# Nanobody design against a Bacillota HNH nuclease domain-containing protein

Target, an HNH nuclease domain-containing protein from Bacillota (possibly one domain of it): MFDYYHRKWKKKQKHILRLDKYKDRVAAMYGRTEEATTVHHIYPAEEYPEYAWCDWNLISVSQGSHNKLENRKTGELTVLGRQLMDITIPGRDWRNKA

Starting nanobody, numbered sequentially along the chain: EVQLQASGGGFVQPGGSLRLSCAASGYTRRFSLIGWFRQAPGKEREFVSAISTDGSTTTYYADSVKGRFTISRDNSKNTVYLQMNSLRAEDTATYYCAPVIILGGGEFGYFLGYWGQGTQVTVSS

Here is the predicted structure of the unmutated complex.
């Protein structure tokens, strides 16, 4: 299990939230503006430990969006969570808009 | 590296036609749907059309364009086309193509990180 209580992870979360200006980037895909409160792993950290700290794999979300992406009981990706993973290309900086 | 580049815009009179192209470079087999959205100045982004990229030819259209616009693809060229007929002034917008997520209930989400510049369509007499 990825250790979410590690001091480094807390710093990384804050870094990602600042990169996303504390906005829910999944809600933005639907044209909605919502505040982000946490960071979601697009590719699950347990299955893809090599991606766990990569900025392109980390996305700021509200709790509402997080619940749409991940099952709270099992930690598994929902259908929507898998769709987001499938369109996210490893190593590609999707925050850089041309 | 993967990019989706829209092209084919221009100036056209009402009732005219244009064909937009969305050329994909790099690896695009991951995208189950590619589609079009548009944005006019001062307006929100609007879904236009989407097409599956797997073995099916499932297509989706916004109500405002049904019967006038046709989406298609050419897998040999990794290109999606939007044929726009019977154009109206309200179709004036910048058109973008992007990978599409289906939300259910007829809603579509766009992941804009892989799109390039849009292509301008202007319909004016």
């Amino acid at each position: 299990m990825f250790d979410y209580y590690h001091r480094k992870w807390k710093k990384k979360q804050k870094h990602i939230l600042r990169l996303d200006k504390y906005k829910d980037r999944v809600a933005a895909m639907y044209g909605r503006t919502e505040e982000a409160t946490t960071v979601h792993h697009i590719y699950p950290a347990e299955e893809y430990p090599e991606y766990a700290w990569c900025d392109w794999n980390l996305i700021s979300v509200s709790q509402g969006s997080h619940n749409k992406l991940e099952n709270r009981k099992t930690g598994e990706l929902t259908v929507l969570g898998r769709q987001l993973m499938d369109i996210t290309i490893p190593g590609r900086d999707w925050r850089n808009k041309a | 590296e993967v990019q989706l580049q829209a092209s084919g815009g221009g100036f056209v009179q009402p009732g005219g036609s244009l064909r937009l192209s969305c050329a994909a470079s790099g690896y695009t087999r991951r995208f189950s749907l590619i589609g079009w959205f548009r944005q006019a100045p001062g307006k929100e982004r609007e879904f236009v059309s989407a097409i599956s990229t797997d073995g099916s030819t499932t297509t989706y259209y916004a109500d405002s364009v049904k019967g006038r616009f046709t989406i298609s693809r050419d897998n040999s060229k990794n290109t999606v086309y939007l044929q726009m007929n019977s154009l109206r002034a309200e179709d004036t917008a910048t058109y973008y193509c992007a990978p599409v997520i289906i939300l259910g209930g007829g809603e579509f989400g766009y992941f804009l990180g892989y799109w390039g510049q849009g292509t301008q369509v202007t319909v004016s007499s």

The structures and the effects of every sequence change are computed predictions, not measurements.

## CDR1 and CDR3 around target M29 and I87

Trial 1 tests F31M+I101F, which reduces predicted binding relative to the starting design, the current lead. The binder's F31, in CDR1, rests on target I87, while its I101, in CDR3, lies against target M29, Q83 and I87. The variant has no reliable pose. Both positions stay hydrophobic, so shape may matter, but the two effects cannot be separated.

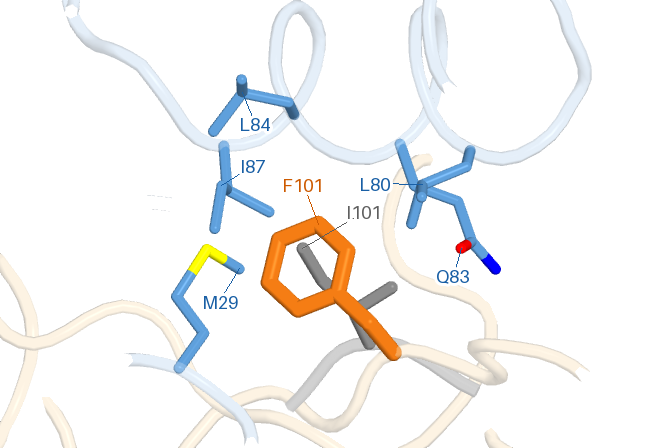
I101F near target M29, Q83 and I87, with the old side chain gray, the new one orange and target residues blue. The close-ups each come from a single predicted structure, whose polar contacts are dashed; the discussion ignores those that don't recur across predictions.

In trial 2, with G109D, predicted binding goes down. The binder's G109 only grazes target M29 and Y30, and the aspartate variant cannot be placed with confidence. CDR3 may need glycine's flexibility or small size here.

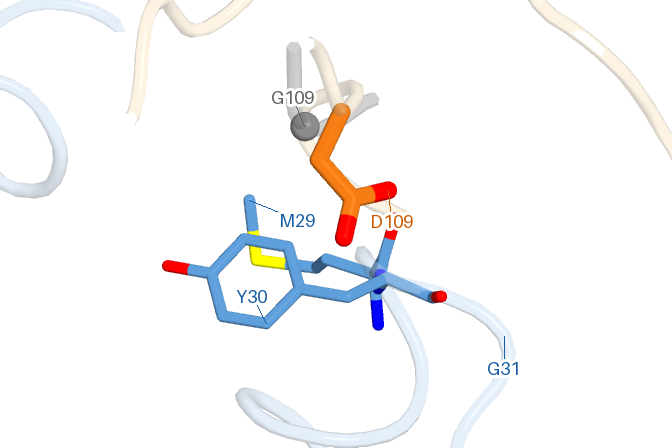
G109D laid onto the earlier design's pose, near target M29, Y30 and G31.

Trial 3 takes F31L alone, and predicted affinity is lowered. The binder loses the ring that sits on target I87, and its pose becomes uncertain. Leucine is also hydrophobic, which suggests that the flat aromatic surface is what counts.

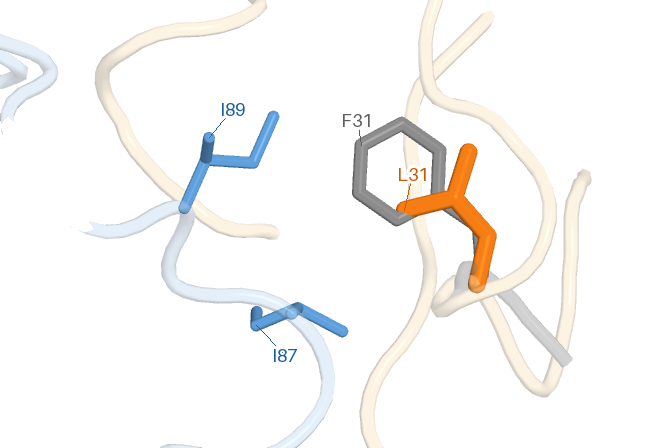
F31L near target I87 and I89.

Trial 4, F111R+G113N, is flagged as a predicted affinity loss. The binder's F111 nestles among target M29, I87 and W94, and its G113 skims target R92 and W94. No dependable pose emerges. A charge in that nonpolar site is probably costly, although asparagine could also disturb the loop.

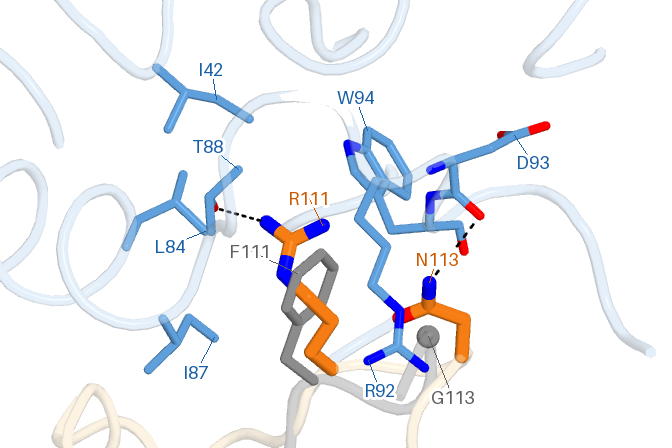
F111R+G113N near target I87, R92 and W94.

According to the prediction for trial 5, I101F+F111M makes the binder worse at holding the target. Both original side chains touch target M29 and I87, and the variant's placement is unresolved. Adding a ring at one position while removing one at the other may spoil their joint fit.

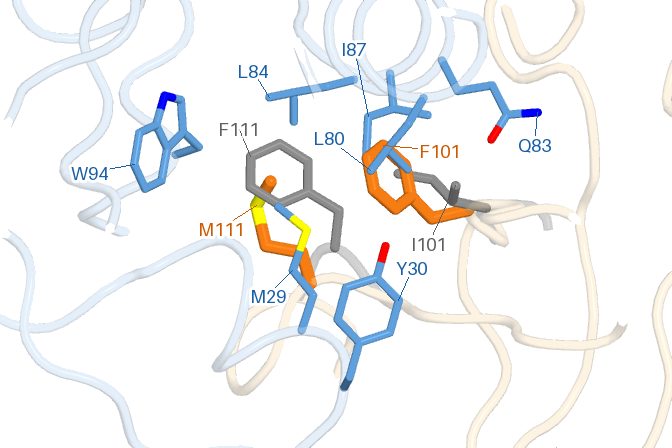
I101F+F111M near target M29, I87 and W94.

With P99T+F111L in place for trial 6, predicted binding falls sharply. The binder's P99, at the base of CDR3, shares target I87 with F111. Without a trustworthy pose the cause is open, but the pair gives up both proline's backbone restraint and an aromatic ring.

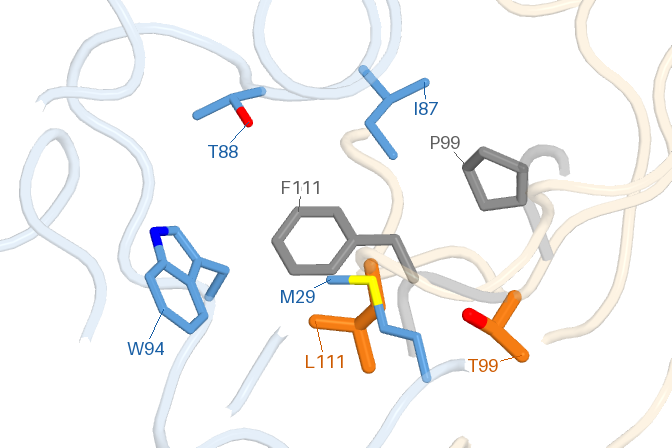
P99T+F111L near target M29, I87 and W94.

What F31Y+Y110F does to predicted binding in trial 7 is essentially nothing, and it is not carried forward. The binder's Y31 still rests on target I87, consistent with a preference for a ring. Its F110 keeps the backbone-to-backbone hydrogen bond with target M29, which needs no side-chain hydroxyl.

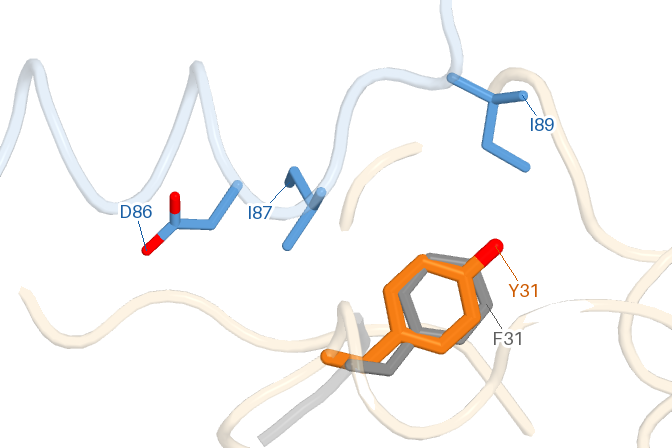
F31Y near target D86, I87 and I89.

In trial 8, with P99E+G109Y, predicted binding goes down steeply. A charge replaces the proline on target I87, and a large ring replaces the glycine beside target M29 and Y30. Either could explain why the model finds no convincing pose.

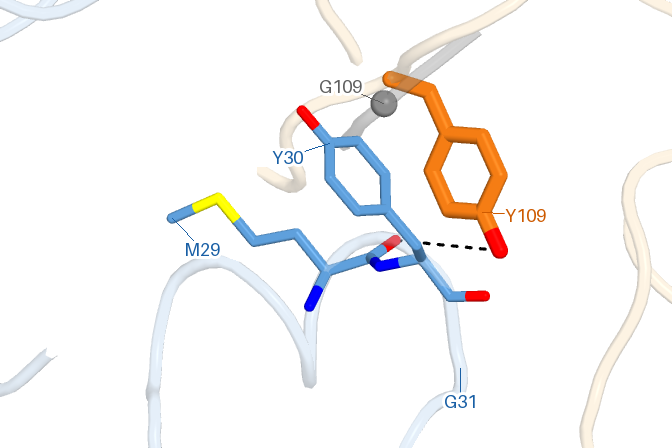
G109Y near target M29, Y30 and G31.

Trial 9 pairs P99R+G109A, and predicted affinity is greatly lowered. Again the pose is unclear. Neither charge has worked opposite the nonpolar target I87, but both came with the loss of binder G109, so altered loop shape is an equally plausible cause.

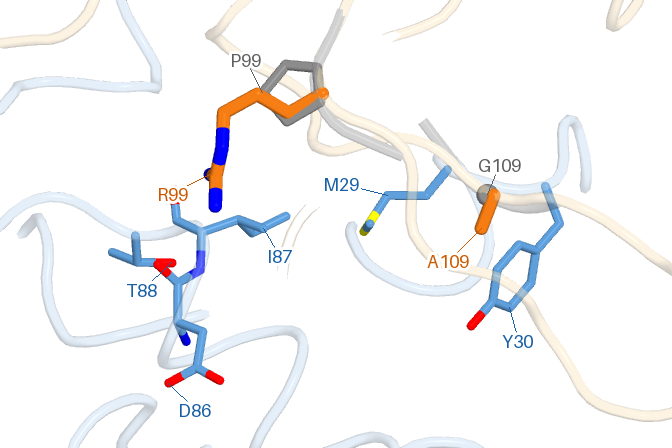
P99R+G109A laid onto the earlier design's pose, near target M29, Y30 and I87.

## Binder positions 101, 110 and 114

Trial 10, I101F+Y114D, is flagged as a large predicted affinity loss. The binder's Y114, at the end of CDR3, hydrogen-bonds to the backbone of target I87 and I89 and lies against target I89, R92 and W94. The variant has no settled pose. Aspartate could hardly cover that surface, though I101F may contribute too.

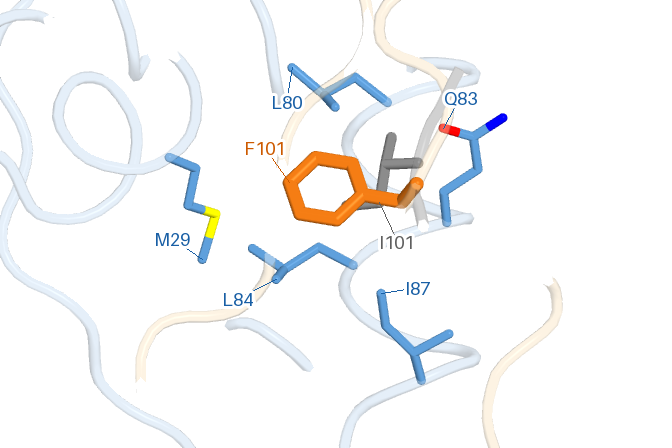
I101F near target M29, Q83 and I87.

The prediction for trial 11 is that Y114N makes the binder worse at holding the target. The pose is again indeterminate, this time from one mutation. Asparagine can form hydrogen bonds, so what it lacks is probably tyrosine's reach and its broad face against the target's I89, R92 and W94.

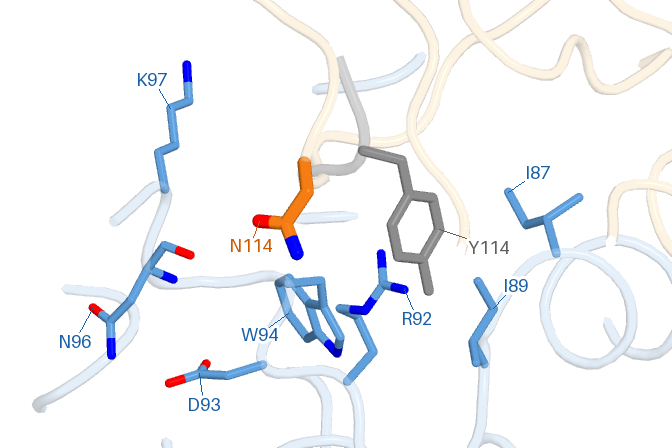
Y114N near target I89, R92 and W94.

With I101H+Y110V in trial 12, predicted binding falls, and no clear pose remains. Histidine brings a polar ring to the largely nonpolar site by target M29 and I87. Valine's branching might also distort the binder backbone where it bonds to target M29. The starting design is still the current lead.

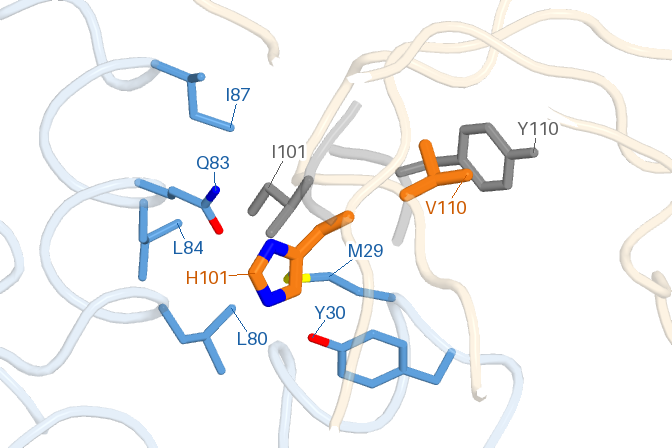
I101H+Y110V near target M29, Y30 and I87.

## CDR3 beside target Y30

Trial 13 tests L103I+E107T, which greatly improves predicted binding and becomes the current lead. The binder's L103 touches target Y30 and L80, whereas I103 touches only Y30. Its E107 forms a salt bridge with target R32, whereas T107 leans on Y30. An exposed salt bridge can be worth little, and the uncharged pair may suit this tyrosine better, but the contacts do not fully explain so large a gain.

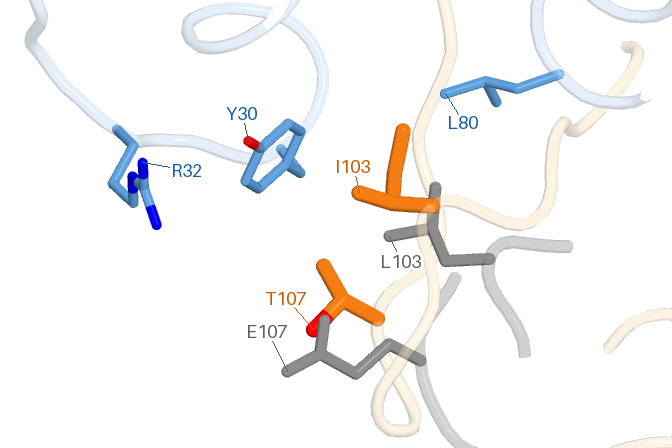
L103I+E107T near target Y30, R32 and L80.

## CDR3 around target W94

In trial 14, with L112Y, predicted binding goes up, and the variant becomes the current lead. The binder's L112 only brushes target K97. Y112 lies against target R25, M29 and W94 and hydrogen-bonds to the R25 backbone. In this pose, the added contacts plausibly outweigh those that binder I101 and Y114 give up.

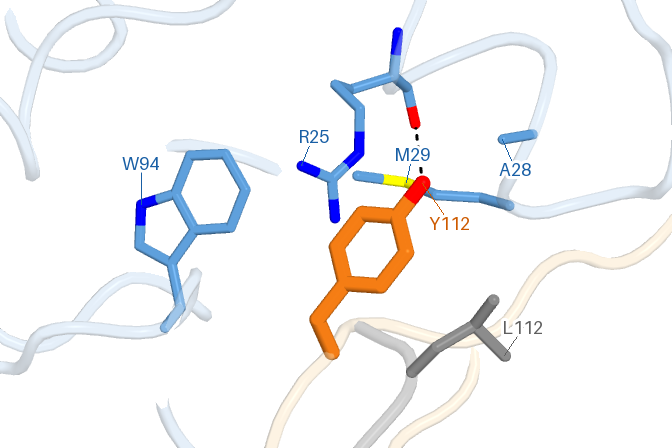
L112Y near target R25, M29 and W94.

Trial 15 adds Y27M+F111W. Predicted affinity is raised, and both mutations carry forward. Binder position 27, in CDR1, makes no persistent target contact before or after. By now its F111 touches target M29, L84, I87, T88 and W94; W111 keeps these, reaches target I59 and hydrogen-bonds to the I87 backbone. Fuller occupation of the pocket is the likelier explanation, though Y27M could act indirectly.

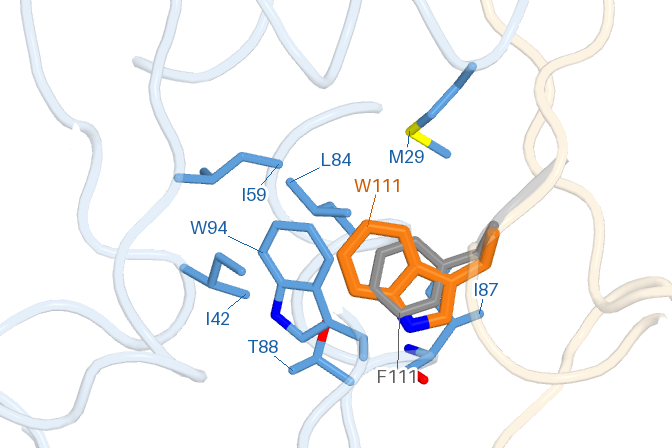
F111W near target I59, L84, I87 and W94.

Trial 16, Y112A+Y114D, is flagged as a large predicted affinity loss. The binder's A112 loses the tyrosine's hydrogen bonds to target R25 and M29 and scarcely reaches R25 or W94. Its D114 replaces packing and hydrogen bonding at target R92 with just a backbone hydrogen bond. Binder W111 also loses its bond to target I87. Removing both rings may loosen this whole stretch.

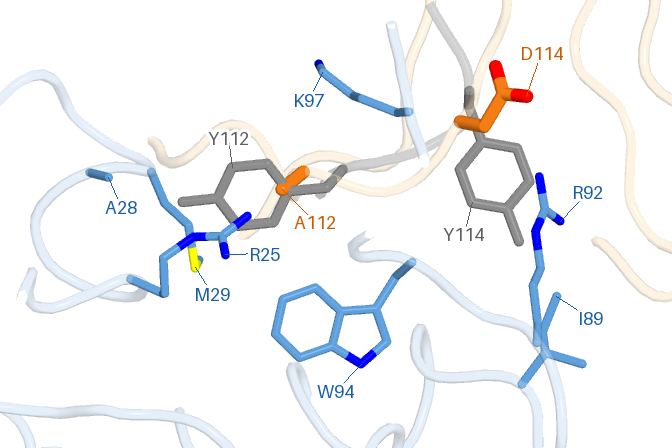
Y112A+Y114D near target R25, M29, R92 and W94.

According to the prediction for trial 17, T107V+Y112S makes the binder better at holding the target, and it becomes the current lead. This is despite binder V107 losing steady contact with target Y30, and S112 trading the tyrosine's network for a glancing touch on target K97.

The pose shifts, so that binder R29 meets target M85 and forms a salt bridge with target D86, where binder F31 now rests too. Binder V2 and R30 lose contacts. The gain may come from this repositioning, though neither mutation is isolated. A small residue can evidently work at 112, which points to Y114D as the likelier problem in trial 16.

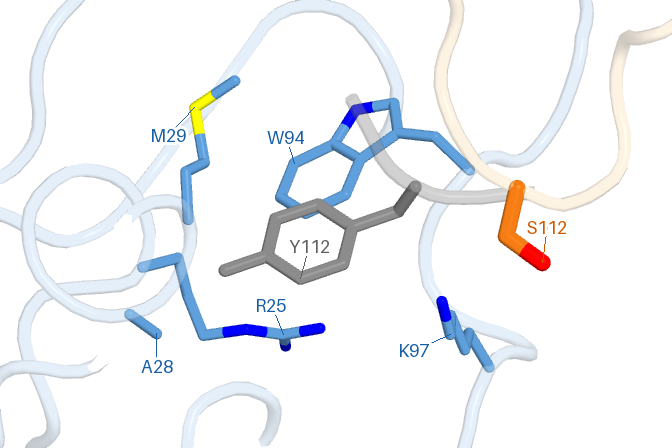
Y112S near target R25, M29, W94 and K97.

## The surface around target Q83

With L33F+I101E in trial 18, predicted binding falls sharply against the current lead. The binder's L33, in CDR1, has only slight contact with target Q83, while its I101 sits among target M29, L80, Q83, L84 and I87. The variant cannot be positioned reliably. Burying a carboxylate there is probably expensive, and the larger phenylalanine may add crowding.

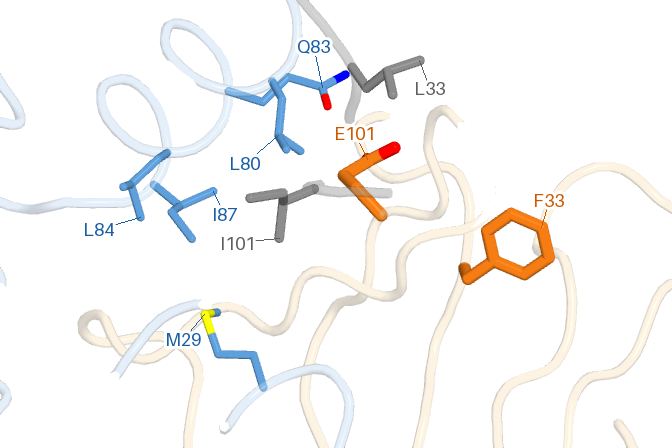
L33F+I101E near target M29, L80, Q83, L84 and I87.

## What the target wants

The best design is the trial 17 variant, which differs from the start by Y27M+L103I+E107V+F111W+L112S. Its predicted binding is far better, and its interface is modelled with confidence.

Final sequence: EVQLQASGGGFVQPGGSLRLSCAASGMTRRFSLIGWFRQAPGKEREFVSAISTDGSTTTYYADSVKGRFTISRDNSKNTVYLQMNSLRAEDTATYYCAPVIIIGGGVFGYWSGYWGQGTQVTVSS

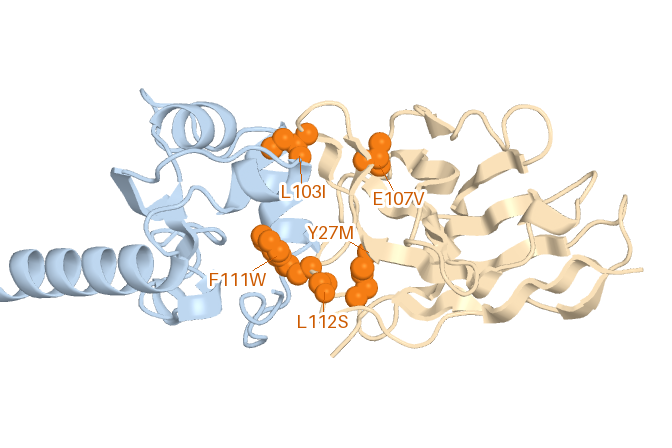
The final complex, with the target pale blue, the binder pale orange and side chains that differ from the start as orange spheres.

The predictions favor a hydrophobic CDR3 covering the target's M29, L80, L84, I87 and W94. On the binder, that means isoleucine at 101 and a large aromatic at 111, with tryptophan reaching target I59. Binder 114 is best left as tyrosine, which packs on the target's T88, I89, R92 and W94 and bonds to that loop's backbone.

Around this core, the predictions favor proline at binder 99, glycine at 109, and phenylalanine or tyrosine at 31 and 110. Binder I103 and F108 cover target Y30, while binder R29 and S32 supply polar contacts to target D86. Uncharged residues appear suitable at binder 107, whose salt bridge is dispensable, and the best residue at 112 seems to depend on the pose.

The changes to avoid are charges at binder 99, 101 or 111, rings at 101, replacement of G109, and loss of the aromatic at 31, 111 or 114. The single mutations F31L, G109D and Y114N give the firmest evidence, while the other warnings rest on paired mutations.